The target is a bacterial protein of the C_GCAxxG_C_C family, possibly a single domain of it: MESKIREAVDKKISGKYNCAQAVACSYADVVQSDEDALYNAAAAFGAGMGCMEGTCGAIVGAGIVLGLKYKDKARAMKALKQVLLAFKQRNGCTICKQLKGLETKKVVRECNDCVADAAEFLENVLTAE

The starting binder is an antibody Fv with a heavy chain (HC) and a light chain (LC): VH: DVQLQESGPSLVKPSQTLSLTCSVTGDSITSNSWSWIRKFPGNRLEYMGFVGHYGYTYYNPSLKSRISITRDTSKNQYYLDLNSVTTEDTATYYCANNQLEYWGQGTLVTVSA VL: DIVLTQSPATLSVTPGNSVSLSCRASQSVFQLLHWYQQKSHESPRLLIKYADALESGIPSRFSGSGSGTDFTLSINSVETEDFGMYFCQQSLEEPRTFGGGTKLEIK

This is the structural model for those sequences.
């Protein structure tokens, strides 16, 4: 599978995609889905679900990809857990406000890097199959 | 301690490429993202863009067609190239970490014939 | 782009008096709003991060408040070294943007 990490980051920094959209839309071919459908399905999960209290949108975007790829809730949940735990091991947290530094007043991982990390871990799970 | 220092020419002719170097000490350039900012006469600050620790870049849309930010991990340096400059590009140029916590001293670049 | 509007453009004050500087964002930036001081011939200096967190080494006479769209930098008992430019900056989205600045000058 050709890597989509650069594409996901480019989508995010274009300003036209939030973190969830950037990850999900980059894998439209992999899940054989319409990009507009992925764009709209992922739209609500940017900025920690609009309030920074939620899970990083990039991880949510990876979850959308895995759900559409496997079409089996147990398999998709197991795969996303691997992505989330790898993300947490690298970055120490998964919640938007923590990553952006609102709690500690020091950024933990910048949003574009979070997109890159989530895409990397998603690909690791997808290629391990 | 993280330290940043800009270097490059202080005078550039119109239509040429403005090229600056930022030398980083006290941190590896691959462990963070690194920014360029400029301040125009009249005290207007403009965020220009960054290069990420994976090598990806962001450019302010106002500069996208003219700007390039690159890095050399072996020298622990990153670079600004601004093409086709005009007198309106006269500014003090700063390098900084991406969080804009640590700034270089700034270098005035004048664009004039 | 998120526009940050600072007011007043110039603020004249006698040392010892207190002042407040305003920054208004064109949309909510939550608390991803930061304040910088820039004196003549110096680089910008981070004063306040995340709207209200005083940066290490900054005198306690500086304080910040606000969330969403309206933010204030307060200087209690202005000292002569405080004169210069003050900028707010948002880090919610790219491009990061700065306010137009407030010049703090002696009355």
């Amino acid at each position: 599978m050709e890597s989509k990490i650069r594409e996901a980051v480019d989508k995010k920094i274009s300003g036209k995609y939030n973190c969830a959209q950037a990850v999900a839309c980059s894998y439209a071919d992999v899940v054989q889905s319409d990009e507009d459908a992925l764009y709209n399905a992922a739209a609500a999960f940017g900025a920690g679900m609009g309030c920074m209290e939620g899970t990083c949108g990039a991880i949510v975007g990876a979850g959308i990809v895995l759900g559409l790829k496997y079409k089996d809730k147990a398999r998709a949940m197991k795969a996303l857990k691997q992505v989330l735990l790898a993300f947490k091991q690298r970055n120490g947290c998964t919640i938007c406000k923590q990553l952006k530094g609102l709690e500690t007043k020091k950024v933990v991982r910048e949003c574009n890097d979070c997109v890159a990390d989530a895409a990397e871990f998603l690909e690791n799970v997808l290629t391990a199959e | 301690d993280v330290q940043l220092q800009e270097s490059g020419p202080s005078l550039v002719k119109p239509s040429q490429t403005l090229s600056l170097t930022c030398s980083v000490t006290g941190d590896s350039i691959t462990s963070n993202s690194w920014s360029w900012i400029r301040k125009f006469p009249g005290n207007r600050l403009e965020y220009m863009g960054f290069v990420g620790h994976y090598g990806y870049t962001y450019y302010n849309p106002s500069l996208k067609s003219r700007i390039s930010i690159t890095r050399d991990t072996s020298k622990n340096q990153y670079y600004l190239d601004l093409n086709s400059v005009t007198t309106e590009d006269t500014a003090t140029y700063y390098c900084a970490n991406n969080q804009l916590e640590y700034w270089g001293q700034g270098t005035l670049v004048t664009v004039s014939a | 782009d998120i526009v940050l509007t600072q007011s007043p453009a110039t603020l004249s004050v006698t040392p010892g008096n207190s002042v407040s500087l305003s920054c208004r964002a064109s949309q909510s930036v939550f608390q991803l709003l930061h304040w910088y001081q820039q004196k003549s011939h110096e680089s910008p200096r981070l004063l306040i991060k995340y709207a209200d967190a005083l940066e290490s080494g900054i005198p306690s006479r500086f304080s910040g408040s606000g969330s969403g769209t309206d933010f204030t930098l307060s200087i209690n008992s202005v000292e002569t070294e405080d004169f210069g430019m003050y900028f707010c900056q948002q880090s919610l989205e790219e491009p990061r943007t700065f306010g137009g600045g407030t010049k703090l000058e002696i009355k």

The site is partly helical, with target residues Ile5, Arg6, Val9, Ile13, Arg90, Lys100, Asn112, Asp113, Ala116 and Asp117. Target loops supply the rest: Gly50 to Met52, Gly101, Leu102, Lys105, Val107, Arg109 and Glu110. Binder residues are marked HC or LC and numbered sequentially along each chain, without an antibody numbering scheme.

Every structure here is a prediction, and every verdict on binding is computed from the modelled interface rather than measured. The starting Fv cannot be placed on the target with confidence.

## Round 1: HC Asn32Ile

HC Asn32Ile ranks about level with the start. A branched hydrocarbon replaces a polar amide in CDR-H1, but neither version docks reliably, so there are no contacts to compare. The start remains the best design so far.

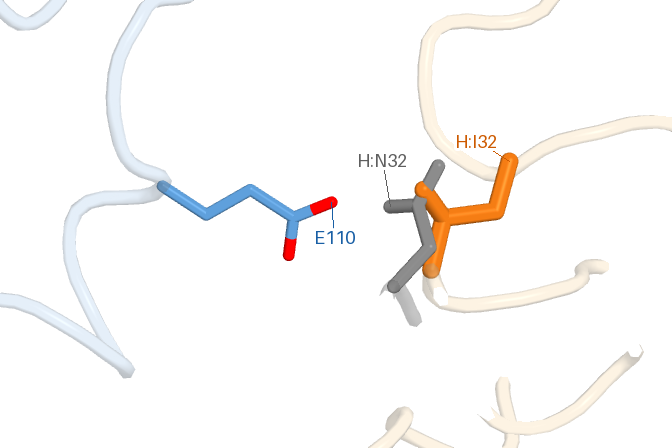
HC Asn32Ile near target Glu110, with the old side chain in gray, the new one in orange and the target in blue. Only one of the repeated predictions is pictured each time, with dashes for its possible hydrogen bonds; the discussion ignores those that don't recur across predictions.

## Round 2: HC Thr57Val + LC Tyr50Asp

With HC Thr57Val + LC Tyr50Asp, predicted affinity decreases. The first swap exchanges a CDR-H2 hydroxyl for a methyl, and the second turns a CDR-L2 aromatic ring into a short acid. The binding mode is still uncertain and neither swap can be singled out. Both are dropped.

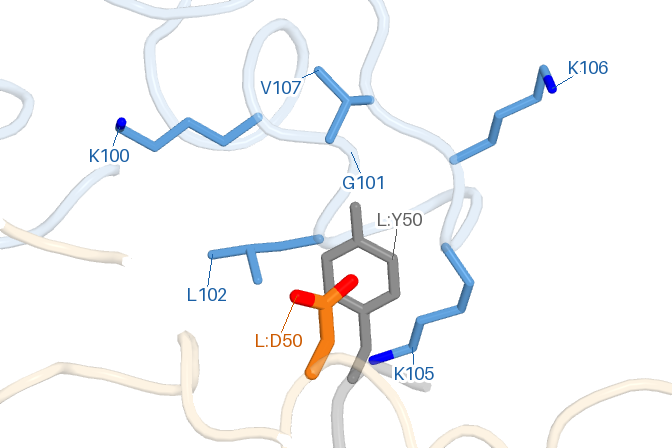
LC Tyr50Asp with target Lys100 to Leu102 and Lys105 to Val107.

## Round 3: HC Glu101Asp + LC Phe30Gly

The pair HC Glu101Asp + LC Phe30Gly ranks worse than the start. It shortens an acid in CDR-H3 and removes a phenyl side chain from CDR-L1. Without a trustworthy complex, contacts cannot explain the decline, and the starting sequence stays.

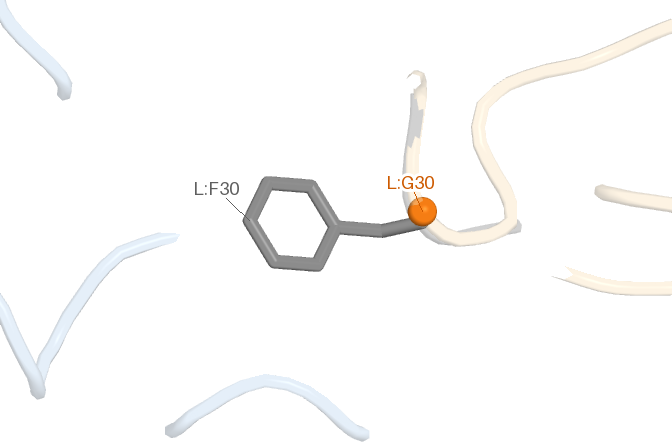
LC Phe30Gly, with the old binder laid onto the new pose and no target residue near enough to draw.

## Round 4: HC His53Arg

HC His53Arg is predicted to bind far better, and the Fv now takes a defined position on the target. In CDR-H2, the new arginine lies against target Asp113 and forms a salt bridge with it. Arginine is longer than histidine and reliably positive, which plausibly lets it anchor the loop to this helical acid. It also comes close to the like charge of target Arg109, a cost apparently outweighed. This becomes the best design so far.

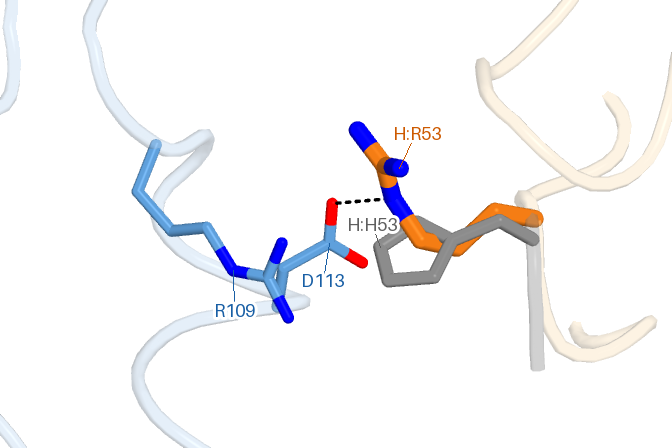
HC His53Arg with target Arg109 and Asp113.

## Round 5: HC Ser33Gly

Predicted affinity increases with HC Ser33Gly. The CDR-H1 serine hydrogen-bonds to target Glu110, whereas glycine makes no lasting contact. Elsewhere, HC Tyr54 gains a hydrogen bond to target Asp117. The smaller, more flexible residue may let neighbouring CDR-H2 settle better, so giving up a hydrogen bond can pay off indirectly. HC Gly33 is carried forward with HC Arg53.

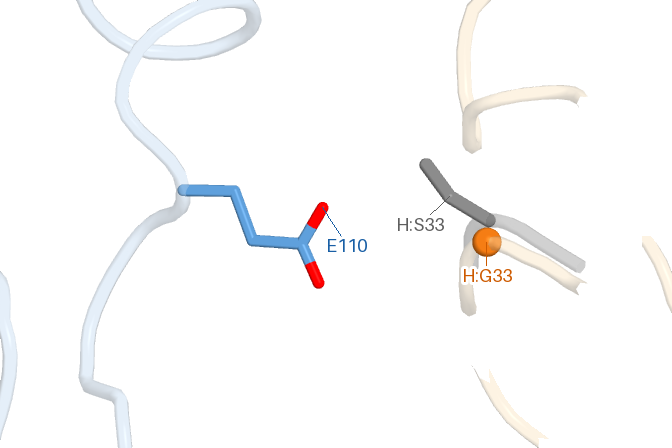
HC Ser33Gly with target Glu110.

## Round 6: HC Phe50Leu

HC Phe50Leu leaves predicted affinity essentially unchanged. The CDR-H2 phenylalanine only grazes target Asn112, and leucine has no consistent partner, while LC Tyr50 picks up a backbone hydrogen bond to target Lys105. The ring seems to contribute little directly in this design. HC Phe50 stays.

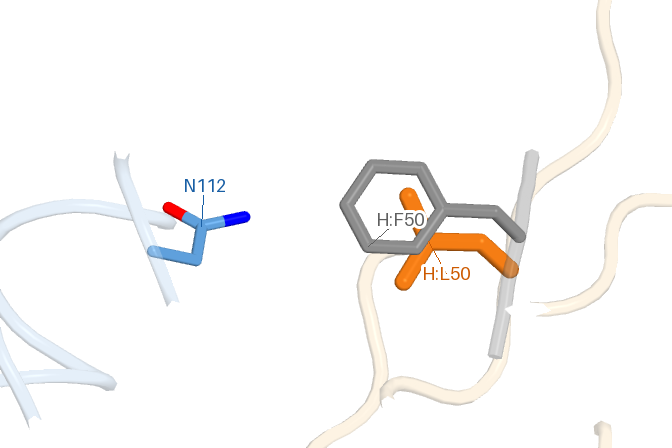
HC Phe50Leu with target Asn112.

## Round 7: HC Tyr58Arg

HC Tyr58Arg ranks worse than the best design so far. The CDR-H2 tyrosine rests on target Ile13. Arginine keeps that contact and adds a hydrogen bond to the same residue's backbone, but brings its positive charge near target Lys12. Repulsion, with no salt bridge to offset it, may explain the loss, as may a poorer hydrophobic fit. The tyrosine is retained.

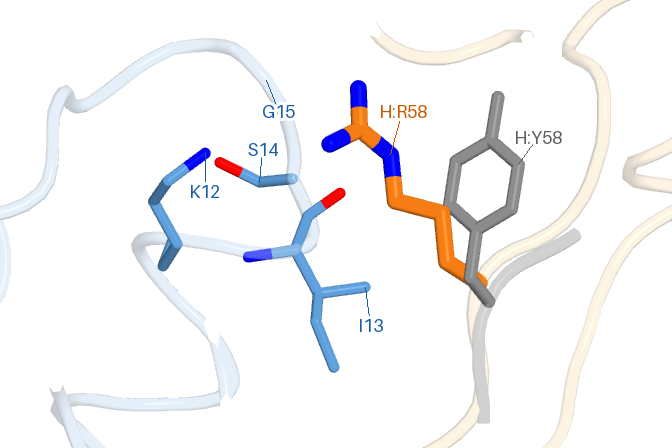
HC Tyr58Arg with target Lys12, Ile13, Ser14 and Gly15.

## Round 8: HC Tyr54Met + HC Gln99Arg

HC Tyr54Met + HC Gln99Arg causes a large decrease in predicted affinity, and the Fv no longer docks convincingly. Before the swaps, HC Tyr54 hydrogen-bonds to target Arg109 and Asp117 and covers target Asp113 and Ala116. HC Gln99, in CDR-H3, sits against target Val107 and hydrogen-bonds to target Glu110. Methionine lacks the ring and hydroxyl, and arginine may be too long for the glutamine's place, but their effects cannot be separated. Neither is kept.

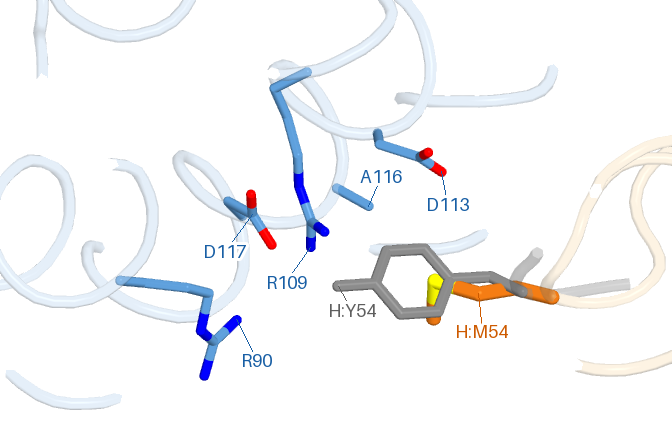
HC Tyr54Met with target Arg90, Arg109, Asp113, Ala116 and Asp117.

## Round 9: LC Tyr50Thr

LC Tyr50Thr is predicted to bind about as well as the best design so far. Tyrosine spreads over target Gly101, Leu102, Lys105 and Lys106 and hydrogen-bonds to the backbone of target Lys100 and Val107. Threonine keeps the Leu102 contact and hydrogen-bonds to target Lys105, partly through backbone. A small residue holding these partners can apparently stand in for the large ring. With no clear gain, LC Tyr50 stays.

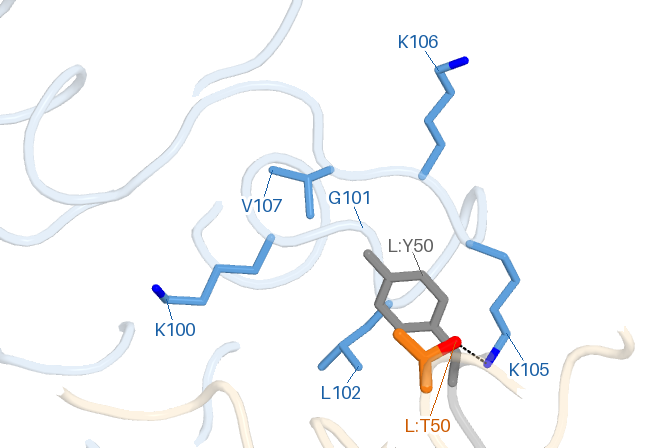
LC Tyr50Thr with target Lys100 to Leu102 and Lys105 to Val107.

## Round 10: HC Tyr54Ser

Predicted affinity decreases sharply with HC Tyr54Ser. Serine just brushes target Asp113, losing the hydrogen bonds to target Arg109 and Asp117 and the packing on target Ala116. A new contact between LC Phe30 and target Gly50 does not compensate. A hydroxyl alone seems insufficient, probably because the ring both buries surface and carries that group out to its partners. The swap is discarded.

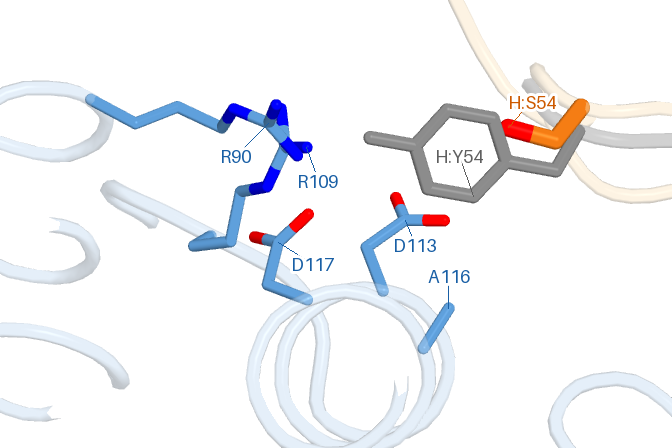
HC Tyr54Ser with target Arg90, Arg109, Asp113, Ala116 and Asp117.

## Round 11: LC Tyr50Asp + LC Ala53Tyr

The CDR-L2 pair LC Tyr50Asp + LC Ala53Tyr is predicted to bind worse. Of the original tyrosine's partners, aspartate retains only target Leu102, and it forms no salt bridge with the nearby lysines. LC Tyr53 leans on target Lys105, just as alanine does. Unlike threonine, aspartate gains no hydrogen bonds to replace those lost, which could account for the result, although the added bulk of LC Tyr53 may also matter. Both are dropped.

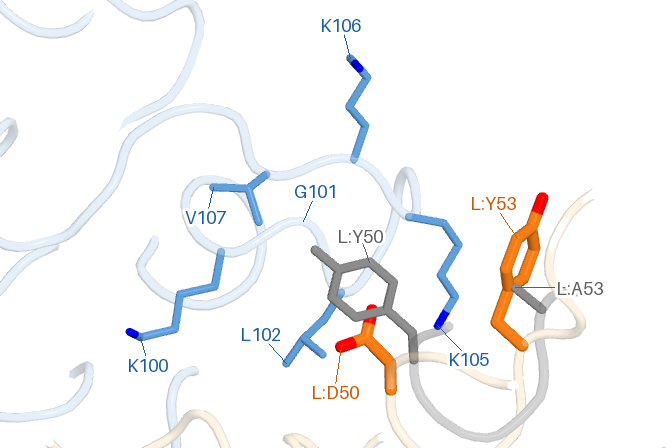
LC Tyr50Asp + LC Ala53Tyr with target Lys100 to Leu102 and Lys105 to Val107.

## Round 12: HC Tyr54His

HC Tyr54His ranks far worse. Histidine makes only glancing contact with target Arg109 and Asp113 and none of the tyrosine's hydrogen bonds. It is aromatic and polar, but probably too short to span this patch. Together with the serine result, this suggests that the position needs reach, ring surface and a hydroxyl together. HC Tyr54 stays.

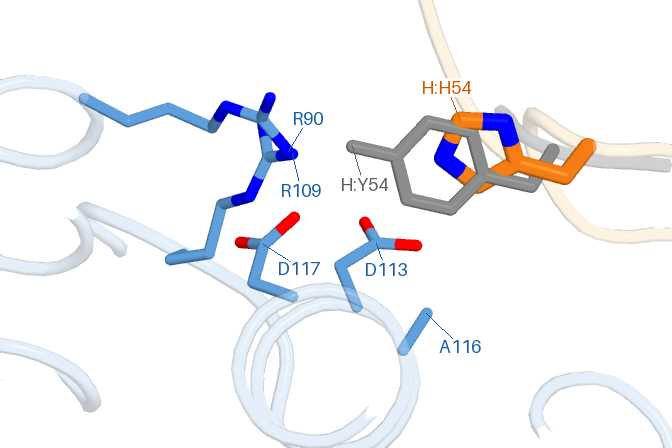
HC Tyr54His with target Arg90, Arg109, Asp113, Ala116 and Asp117.

## Round 13: LC Leu32Glu

LC Leu32Glu makes little difference to the ranking. The CDR-L1 leucine nestles against target Met52, Lys100 and Leu102, whereas glutamate only skims Lys100, and the Fv shifts.

The salt bridge from HC Arg53 to target Asp113 disappears, as do the hydrogen bond from HC Gln99 to target Glu110 and the contact of LC Phe30 with target Cys51. In exchange, HC Phe50 meets target Ile13, HC Tyr54 presses on target Asp117, and LC Lys49 reaches target Leu102. The tie may therefore reflect a different arrangement more than a tolerance for charge. LC Leu32 is retained.

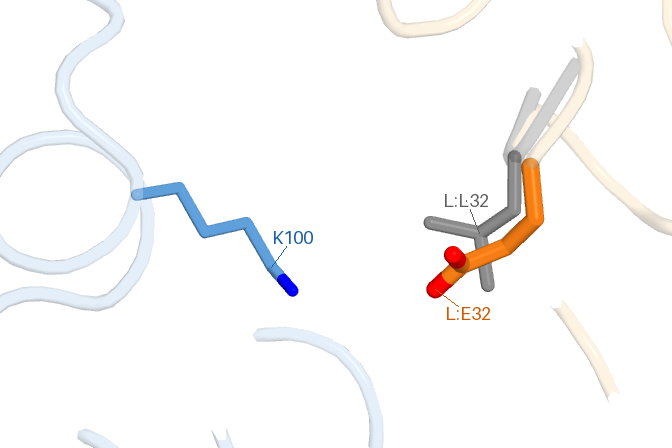
LC Leu32Glu with target Lys100, the old binder laid onto the new pose.

## Round 14: HC Thr57Pro + LC Tyr50Val

With HC Thr57Pro + LC Tyr50Val, predicted affinity increases. HC Pro57, like the threonine before it, is only in light contact with target Ile13, so any effect may come from stiffening CDR-H2. LC Val50 gives up the tyrosine's hydrogen bonds to the backbone of target Lys100 and Val107, but fits against target Leu102 and Lys105, with a backbone hydrogen bond to the latter. Its branched hydrocarbon should suit leucine and the aliphatic stem of lysine.

Elsewhere, HC Phe50 closes on target Asn112 and LC Phe30 on target Gly50, while HC Asn98 loses its hydrogen bond and packing with target Glu110. Neither swap is tested alone, so the gain belongs to the pair, and both are kept.

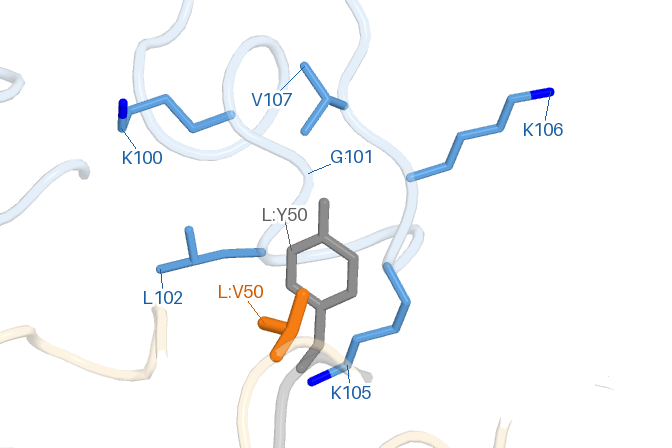
LC Tyr50Val with target Lys100 to Leu102 and Lys105 to Val107.

## The final design

The best design overall carries HC Ser33Gly + HC His53Arg + HC Thr57Pro + LC Tyr50Val. It ranks far better than the start, with moderate confidence in its predicted interface.

Its sequence is: VH: DVQLQESGPSLVKPSQTLSLTCSVTGDSITSNGWSWIRKFPGNRLEYMGFVGRYGYPYYNPSLKSRISITRDTSKNQYYLDLNSVTTEDTATYYCANNQLEYWGQGTLVTVSA VL: DIVLTQSPATLSVTPGNSVSLSCRASQSVFQLLHWYQQKSHESPRLLIKVADALESGIPSRFSGSGSGTDFTLSINSVETEDFGMYFCQQSLEEPRTFGGGTKLEIK

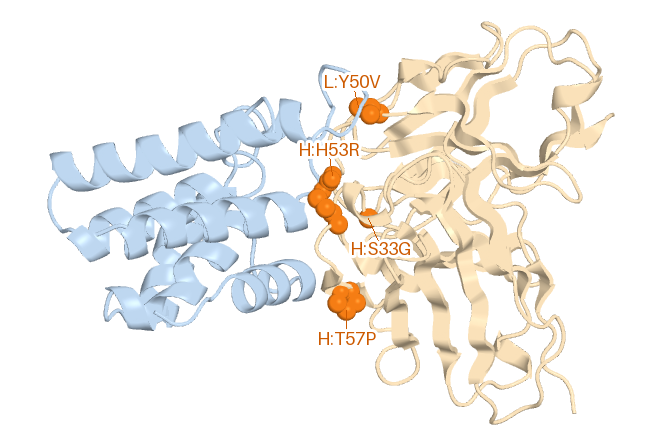
The whole final complex, with the target in pale blue, the binder in pale orange and side chains that differ from the start as orange spheres.

## What this target wants

On the target helices, the predictions favor a long positive side chain at HC 53 to pair with target Asp113, and tyrosine at HC 54 to link target Arg109 and Asp117 while covering Ala116. Glycine at HC 33 appears to help that tyrosine settle. HC Tyr58 suits target Ile13. HC Tyr56 on target Arg6 and Val9, and HC Gln99 on target Val107 and Glu110, also contribute contacts, though neither is tested alone.

On the target loops, the models favor mostly nonpolar packing: LC Phe30 on target Gly50 to Met52, LC Leu32 on target Met52 and Leu102, and an uncharged LC 50 against target Leu102 and Lys105. Tyrosine and threonine both serve there, as does valine alongside HC Pro57. Target Lys105 is further held by framework residue LC Lys49, by LC Ala53 and by a salt bridge from LC Asp52.

The predictions argue most strongly against shortening HC Tyr54. They also disfavor positive charge at HC 58 near target Lys12 and, more tentatively, aspartate at LC 50, which appears only in paired swaps.